# Side-chain replacements in a minibinder against a DUF3700 protein

The target is a DUF3700 domain-containing protein from Mesangiospermae.

Target sequence: MLAVFDKSVAKSPEALQSPNNDGAVSALKDGFLAQHFSSAHSGSVTINLGSSGFLAYSSERQNPLLPRLFAVVDDIFCMFQGHIENVAHLKQQYGLNKTANEVIIVIEAYRTLRDRGPYPPDQVVKDIHGKFAFVLYDCASKSTFLASDVDGCVPFFWGTDSEGHLVLSDDADIVKQGCGKSFSPFPKGCFFTSSGGLRSYEHPRNELKSVPRVDSSGEVCGANFKVDPESKKVDSGMPRVGSAANWSQHY

Starting binder sequence: MKVKLYISGNNLLIVEKDGQVFPLKLKKPAKGFIKAYVEIDEDDEEKFLEKAKEKAEEIVKNQ

All structures here are computer-generated, and the binding effects are predicted from them rather than measured.

## D18->Y and G19->E

Variant D18->Y/G19->E is annotated as affinity-lowering in the prediction. In the parent, the best design so far, the binder's loop residue D18 grazes target I104, and G19 forms a backbone hydrogen bond with target V72. The variant cannot be placed reliably. Larger side chains may crowd this loop, and the starting design remains the parent.

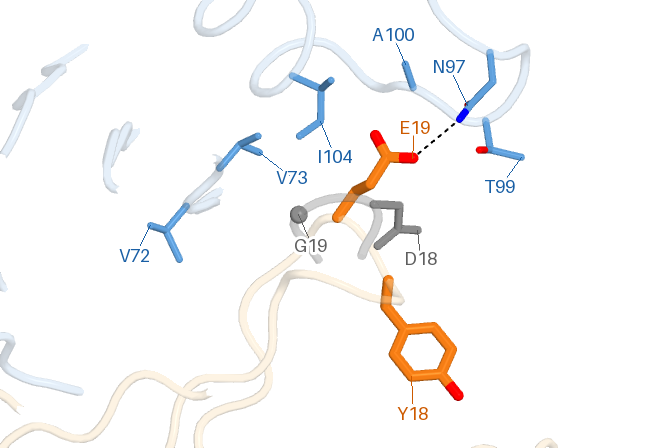
D18->Y and G19->E near target V72 and I104, with old side chains gray, new ones orange and target residues blue. Each close-up shows one of several predicted models, with close polar atoms joined by dashes; some don't hold up in repeat predictions, and the text doesn't count them.

## L12->N and I14->V

Seemingly, this variant's predicted affinity is far lower than the parent's. Neither L12 nor I14, both in the binder's second strand, steadily touches the target, so direct contacts do not explain the loss. No dependable binding arrangement emerges, and the pair is dropped.

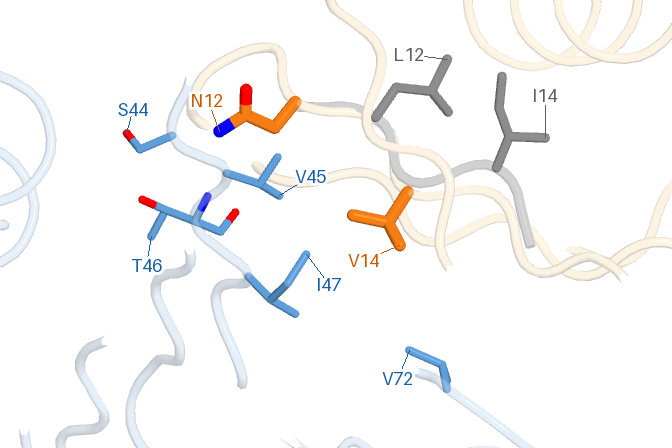
L12->N and I14->V near target V45, I47 and V72.

## P23->L and K35->R

When introduced into this binder, P23->L and K35->R greatly improve predicted binding. In the third strand, L23 rests against target V45, as the proline did. In the fourth, R35 keeps the lysine's salt bridge to target D75 and adds packing against D75, C139 and A140.

The binder also shifts: its K4 gains a salt bridge to target D74 and its Y6 a hydrogen bond to the D75 backbone, while its N11 loses contacts with target V45 and T46. Leucine may suit a strand better than proline, and arginine offers a broader packing surface than lysine, but their contributions cannot be separated. This variant becomes the parent.

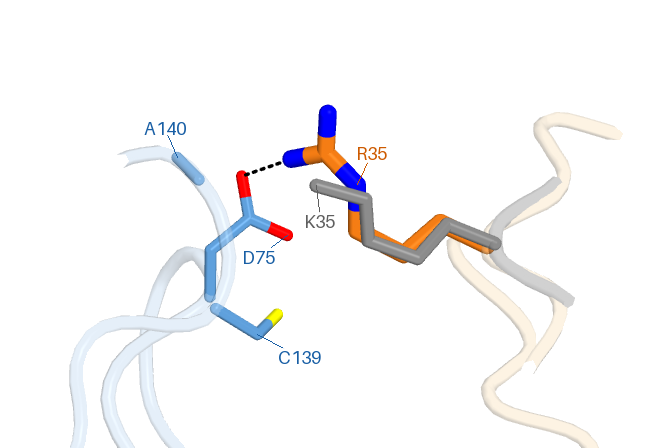
K35->R beside target D75, C139 and A140, with the old binder laid onto the new pose.

## K4->R and F33->N

Status of K4->R with F33->N: predicted affinity sharply diminished versus the parent. K4, in the binder's first strand, pairs with target D74 and D75, while loop residue F33 lies against target L49, F77 and C139. The variant's placement is uncertain. Arginine preserves the charge, so a polar asparagine on that hydrophobic patch is the likelier cause. Neither replacement is kept.

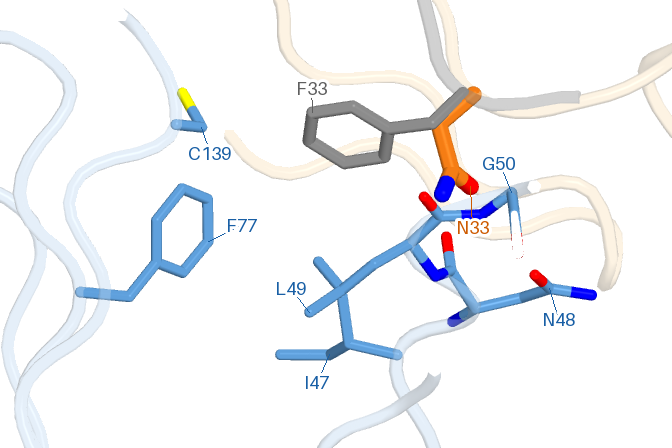
F33->N near target L49, F77 and C139, with the variant laid onto the parent's pose.

## N10->R and R35->K

Variant N10->R/R35->K is annotated as strongly affinity-lowering by computation. The binder's loop residue N10 hydrogen-bonds to the backbone of target T46, and R35 engages target D75, C139 and A140. The model finds no convincing complex. A long arginine may fit the loop poorly, or lysine may give up useful packing. The parent stands.

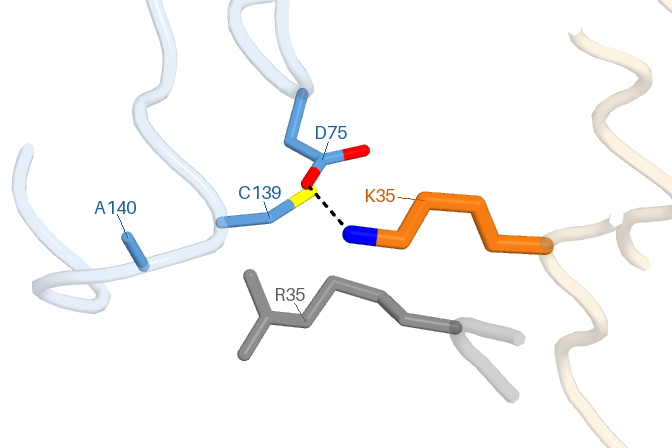
R35->K beside target D75, C139 and A140.

## V21->T

Seemingly, the V21->T variant's modelled affinity is higher than the parent's. In the binder's third strand, valine packs against target A71 and V72. Threonine keeps the V72 packing and adds a hydrogen bond to that residue's backbone. Elsewhere, binder I14 gains contact with target V72, while R35 loses target C139. Threonine has nearly valine's shape but carries a hydroxyl, which probably suits a spot with both a greasy side chain and an accessible backbone. T21 is carried forward.

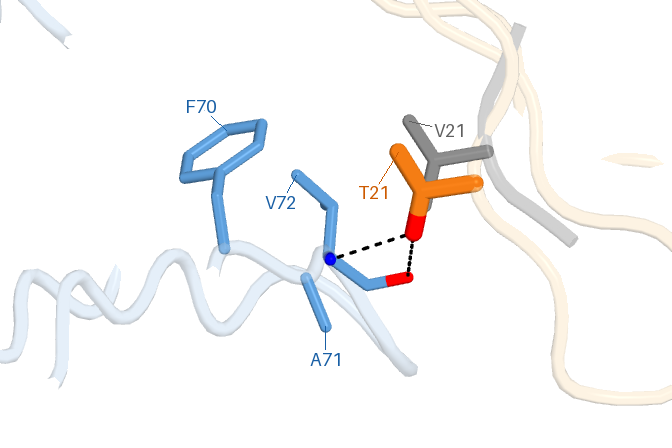
V21->T beside target F70, A71 and V72.

## S8->H and F33->V

Introduced together, S8->H and F33->V are predicted to impair binding severely. The binder's first-strand S8 hydrogen-bonds to the backbone of target N48, and F33 covers target L49, F77 and C139. How the variant docks is unresolved. Histidine may be awkward in serine's place, and valine may be too short for the patch. Both are discarded.

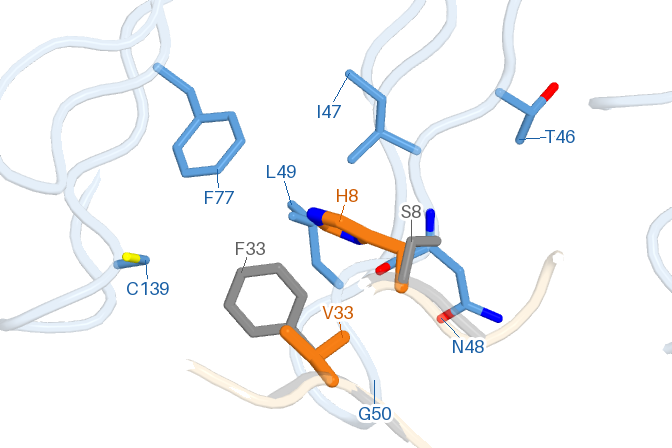
S8->H and F33->V near target N48, L49, F77 and C139, with the variant laid onto the parent's pose.

## L12->N

Status of L12->N alone: computed affinity greatly diminished versus the parent. The binder's L12 now packs against target V45 and I47, whereas asparagine touches only V45. Binder K4 also loses its salt bridge to target D74, and S8 its hydrogen bond to target N48. New packing around target F70 does not compensate. An amide appears to be a poor partner for these aliphatic side chains, and leucine stays.

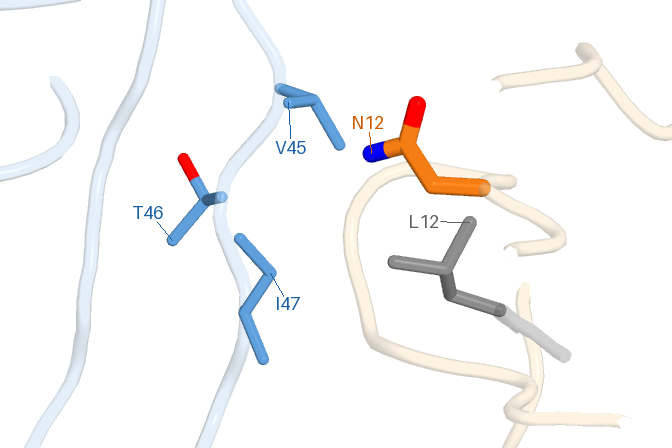
L12->N beside target V45, T46 and I47.

## Y6->L and L23->Y

Variant Y6->L/L23->Y is annotated as heavily affinity-lowering in the model. Y6, in the binder's first strand, packs against target V72, D75, F77 and C139, and hydrogen-bonds to both the side chain and backbone of D75. Binder L23 meets target V45. The variant has no trustworthy placement. Losing tyrosine's ring and hydroxyl could explain this, as could added bulk at position 23. The parent is unchanged.

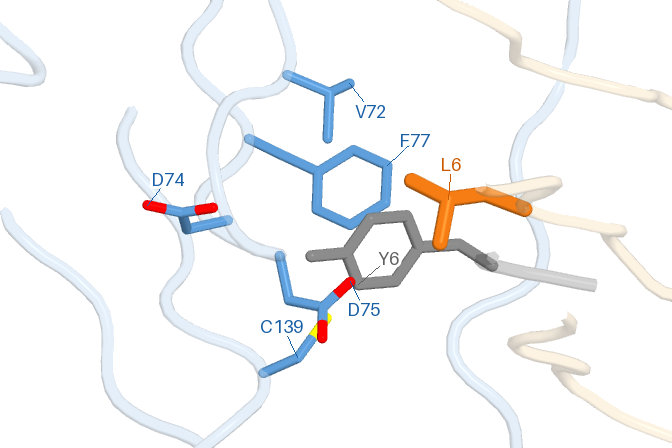
Y6->L near target V72, D75, F77 and C139.

## Y6->A and I14->V

Seemingly, this variant's expected affinity is far below the parent's. Alanine removes the ring and hydroxyl of binder Y6, and valine shortens I14, which now lies against target I47, V72 and F77. The complex cannot be modelled with confidence. Both replacements plausibly thin the same hydrophobic contact, and neither is retained.

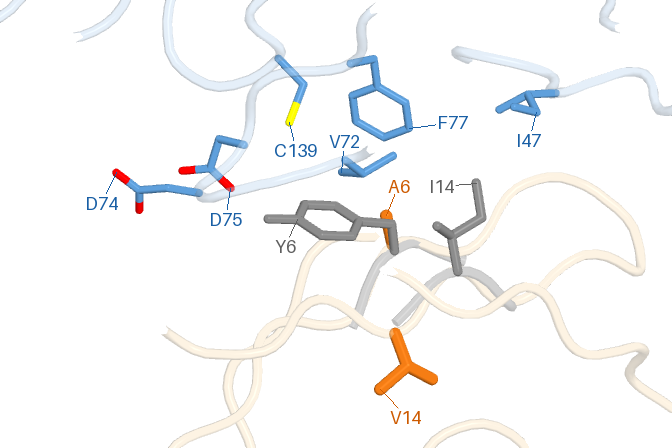
Y6->A and I14->V near target I47, V72, D75 and F77, with the variant laid onto the parent's pose.

## G19->V and R35->V

When introduced into this binder, G19->V and R35->V greatly impair predicted binding. Binder G19 only brushes target I104, while R35 forms a salt bridge with target D75 and packs against A140. No clear docking position is found. Valine cannot supply arginine's charge, and it may also strain a loop built around glycine. The pair is set aside.

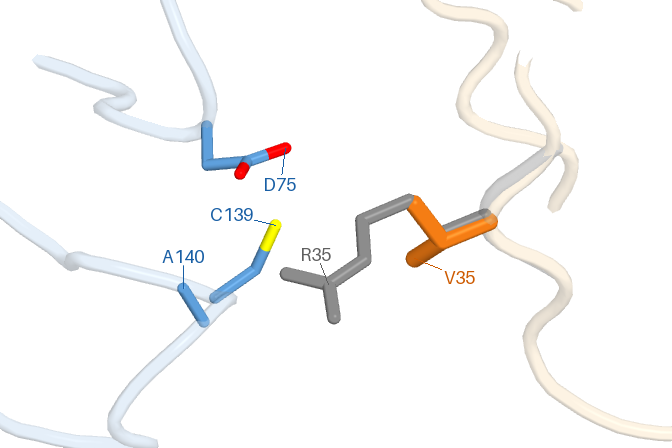
R35->V near target D75, C139 and A140, with the variant laid onto the parent's pose.

## K4->A and F33->M

Status of K4->A with F33->M: modelled affinity much diminished versus the parent. Binder A4 makes no lasting contact, so the salt bridges to target D74 and D75 disappear. M33 touches target N48 instead of L49, F77 and C139, suggesting that a flexible hydrophobic chain does not stand in for the ring. Either loss could be responsible, and the parent stays.

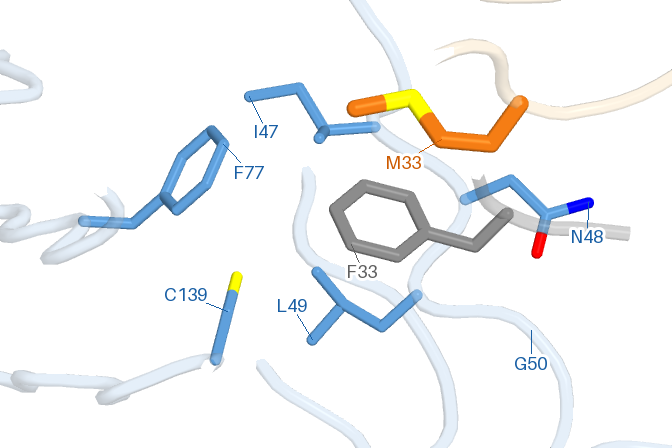
F33->M near target N48, L49, F77 and C139.

## F33->V

On its own, F33->V is annotated as strongly affinity-lowering in the prediction. Valine contacts target N48 and leaves the L49, F77 and C139 patch. Binder K4 also loses target D74, and Y6 loses target V72. Hydrophobicity alone thus seems insufficient here, with phenylalanine's size and shape probably helping to seat its neighbors. This replacement could by itself account for the earlier result with S8->H. F33 is kept.

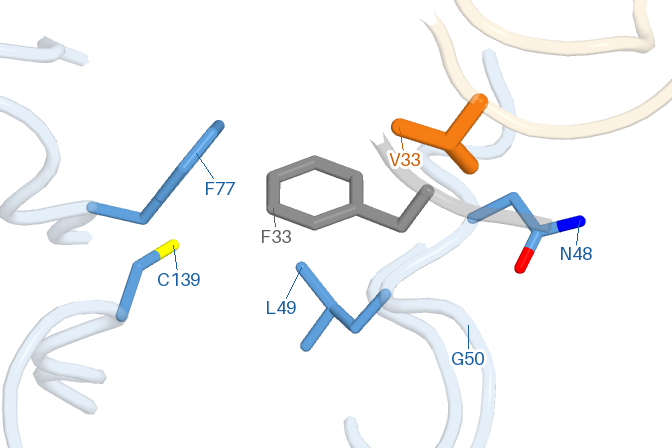
F33->V near target N48, L49, F77 and C139.

## S8->M and G9->D

Seemingly, this variant's predicted affinity is about the same as the parent's. Binder M8 trades serine's hydrogen bond to the target N48 backbone for packing against N48 and F77. In the adjoining loop, G9 scarcely reaches target N48, whereas D9 packs against it and forms a hydrogen bond. Meanwhile, binder Y6 loses target C139 and R35 loses target A140. Gains and losses may cancel, and the parent is retained.

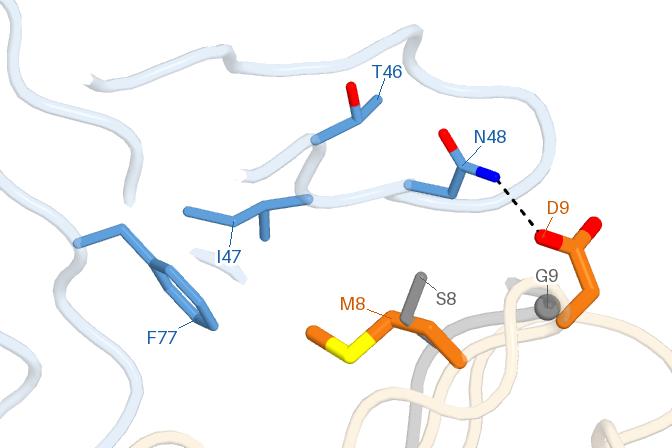
S8->M and G9->D near target I47, N48 and F77.

## S8->T and G9->D

Introduced together, S8->T and G9->D improve computed binding. Binder T8 gives up serine's hydrogen bond and only skims target I47 and N48, while D9 again packs against and hydrogen-bonds to N48. Binder N10 gains packing on target N48 and a hydrogen bond to its backbone, and L23 gains target I47. Alongside D9, threonine fares better than methionine, perhaps because its compact, strand-favoring side chain lets the loop settle. D9 is never tested alone, and both replacements enter the parent.

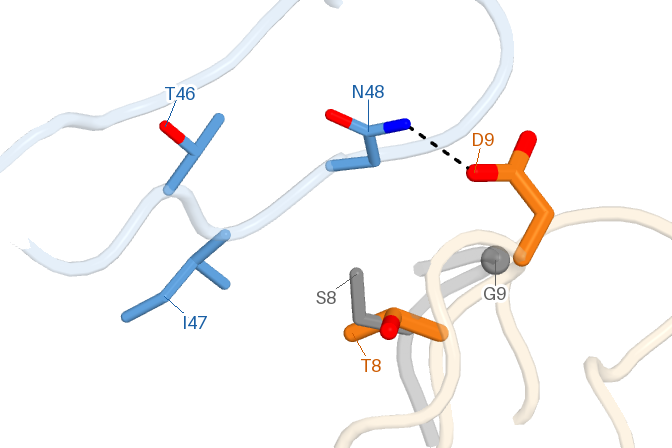
S8->T and G9->D beside target T46, I47 and N48.

## L23->F and F33->G

Status of L23->F with F33->G: expected affinity steeply diminished versus the parent. Binder L23 now fits against target V45, I47 and F70, and F33 against target L49, F77 and C139. The variant lacks a reliable bound structure. Removing the F33 ring may be enough to explain this, so the effect of phenylalanine at position 23 remains open. Both are dropped.

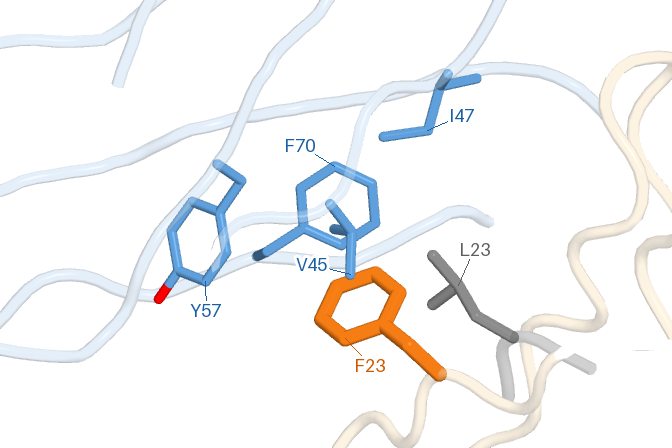
L23->F near target V45, I47 and F70.

## E16->D

Variant E16->D is annotated as strongly affinity-lowering by computation. E16, in the binder's second strand, makes only glancing contact with target V72, yet the variant cannot be docked with any certainty. The contacts do not explain this, although aspartate generally favors strands less than glutamate does. E16 stays.

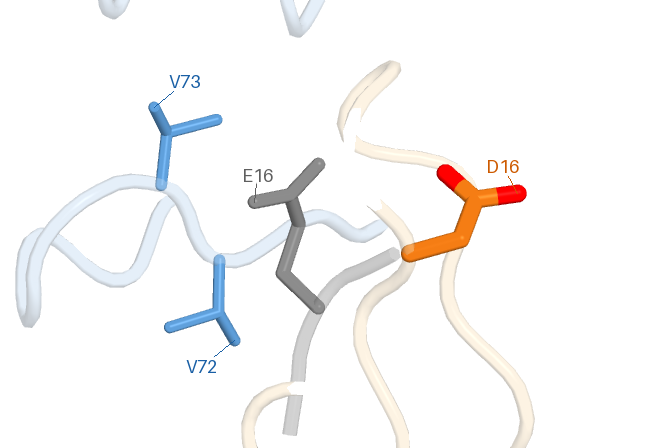
E16->D near target V72 and V73.

## The resulting design

The best design carries S8->T, G9->D, V21->T, P23->L and K35->R. Its interface is modelled with confidence, and its predicted binding is far better than that of the starting design.

Final binder sequence: MKVKLYITDNNLLIVEKDGQTFLLKLKKPAKGFIRAYVEIDEDDEEKFLEKAKEKAEEIVKNQ

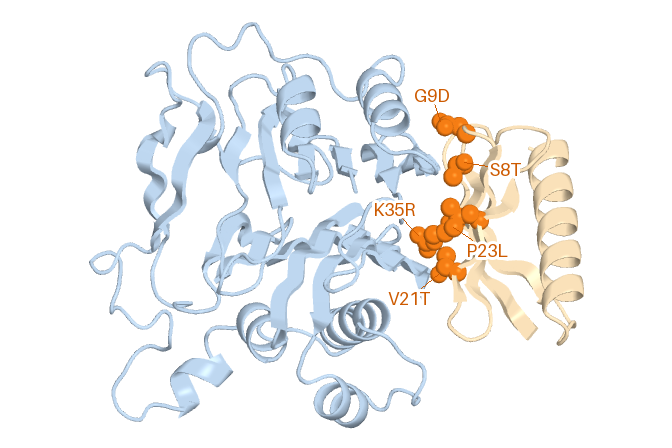
The final complex, with the target pale blue, the binder pale orange and side chains that differ from the start as orange spheres.

## What this target wants

The predictions favor hydrophobic cover for the target's strands: phenylalanine at binder position 33 against L49, F77 and C139, and aliphatic side chains at 12, 14 and 23 against V45, I47, F70 and V72.

Polar partners surround this core. Binder K4 and R35 bring positive charge to the target's D74–D75 loop, and Y6 combines ring packing with hydrogen bonds to D75, although none of these is tested alone. Binder T21 bonds to the backbone of target V72, while D9 and N10, following a compact T8, engage the target around T46 and N48.

The clearest things to avoid, according to the predictions, are valine at binder position 33, asparagine at 12 and aspartate at 16. Paired replacements also argue, less directly, against removing the Y6 ring, neutralizing positions 4 or 35, and enlarging G19.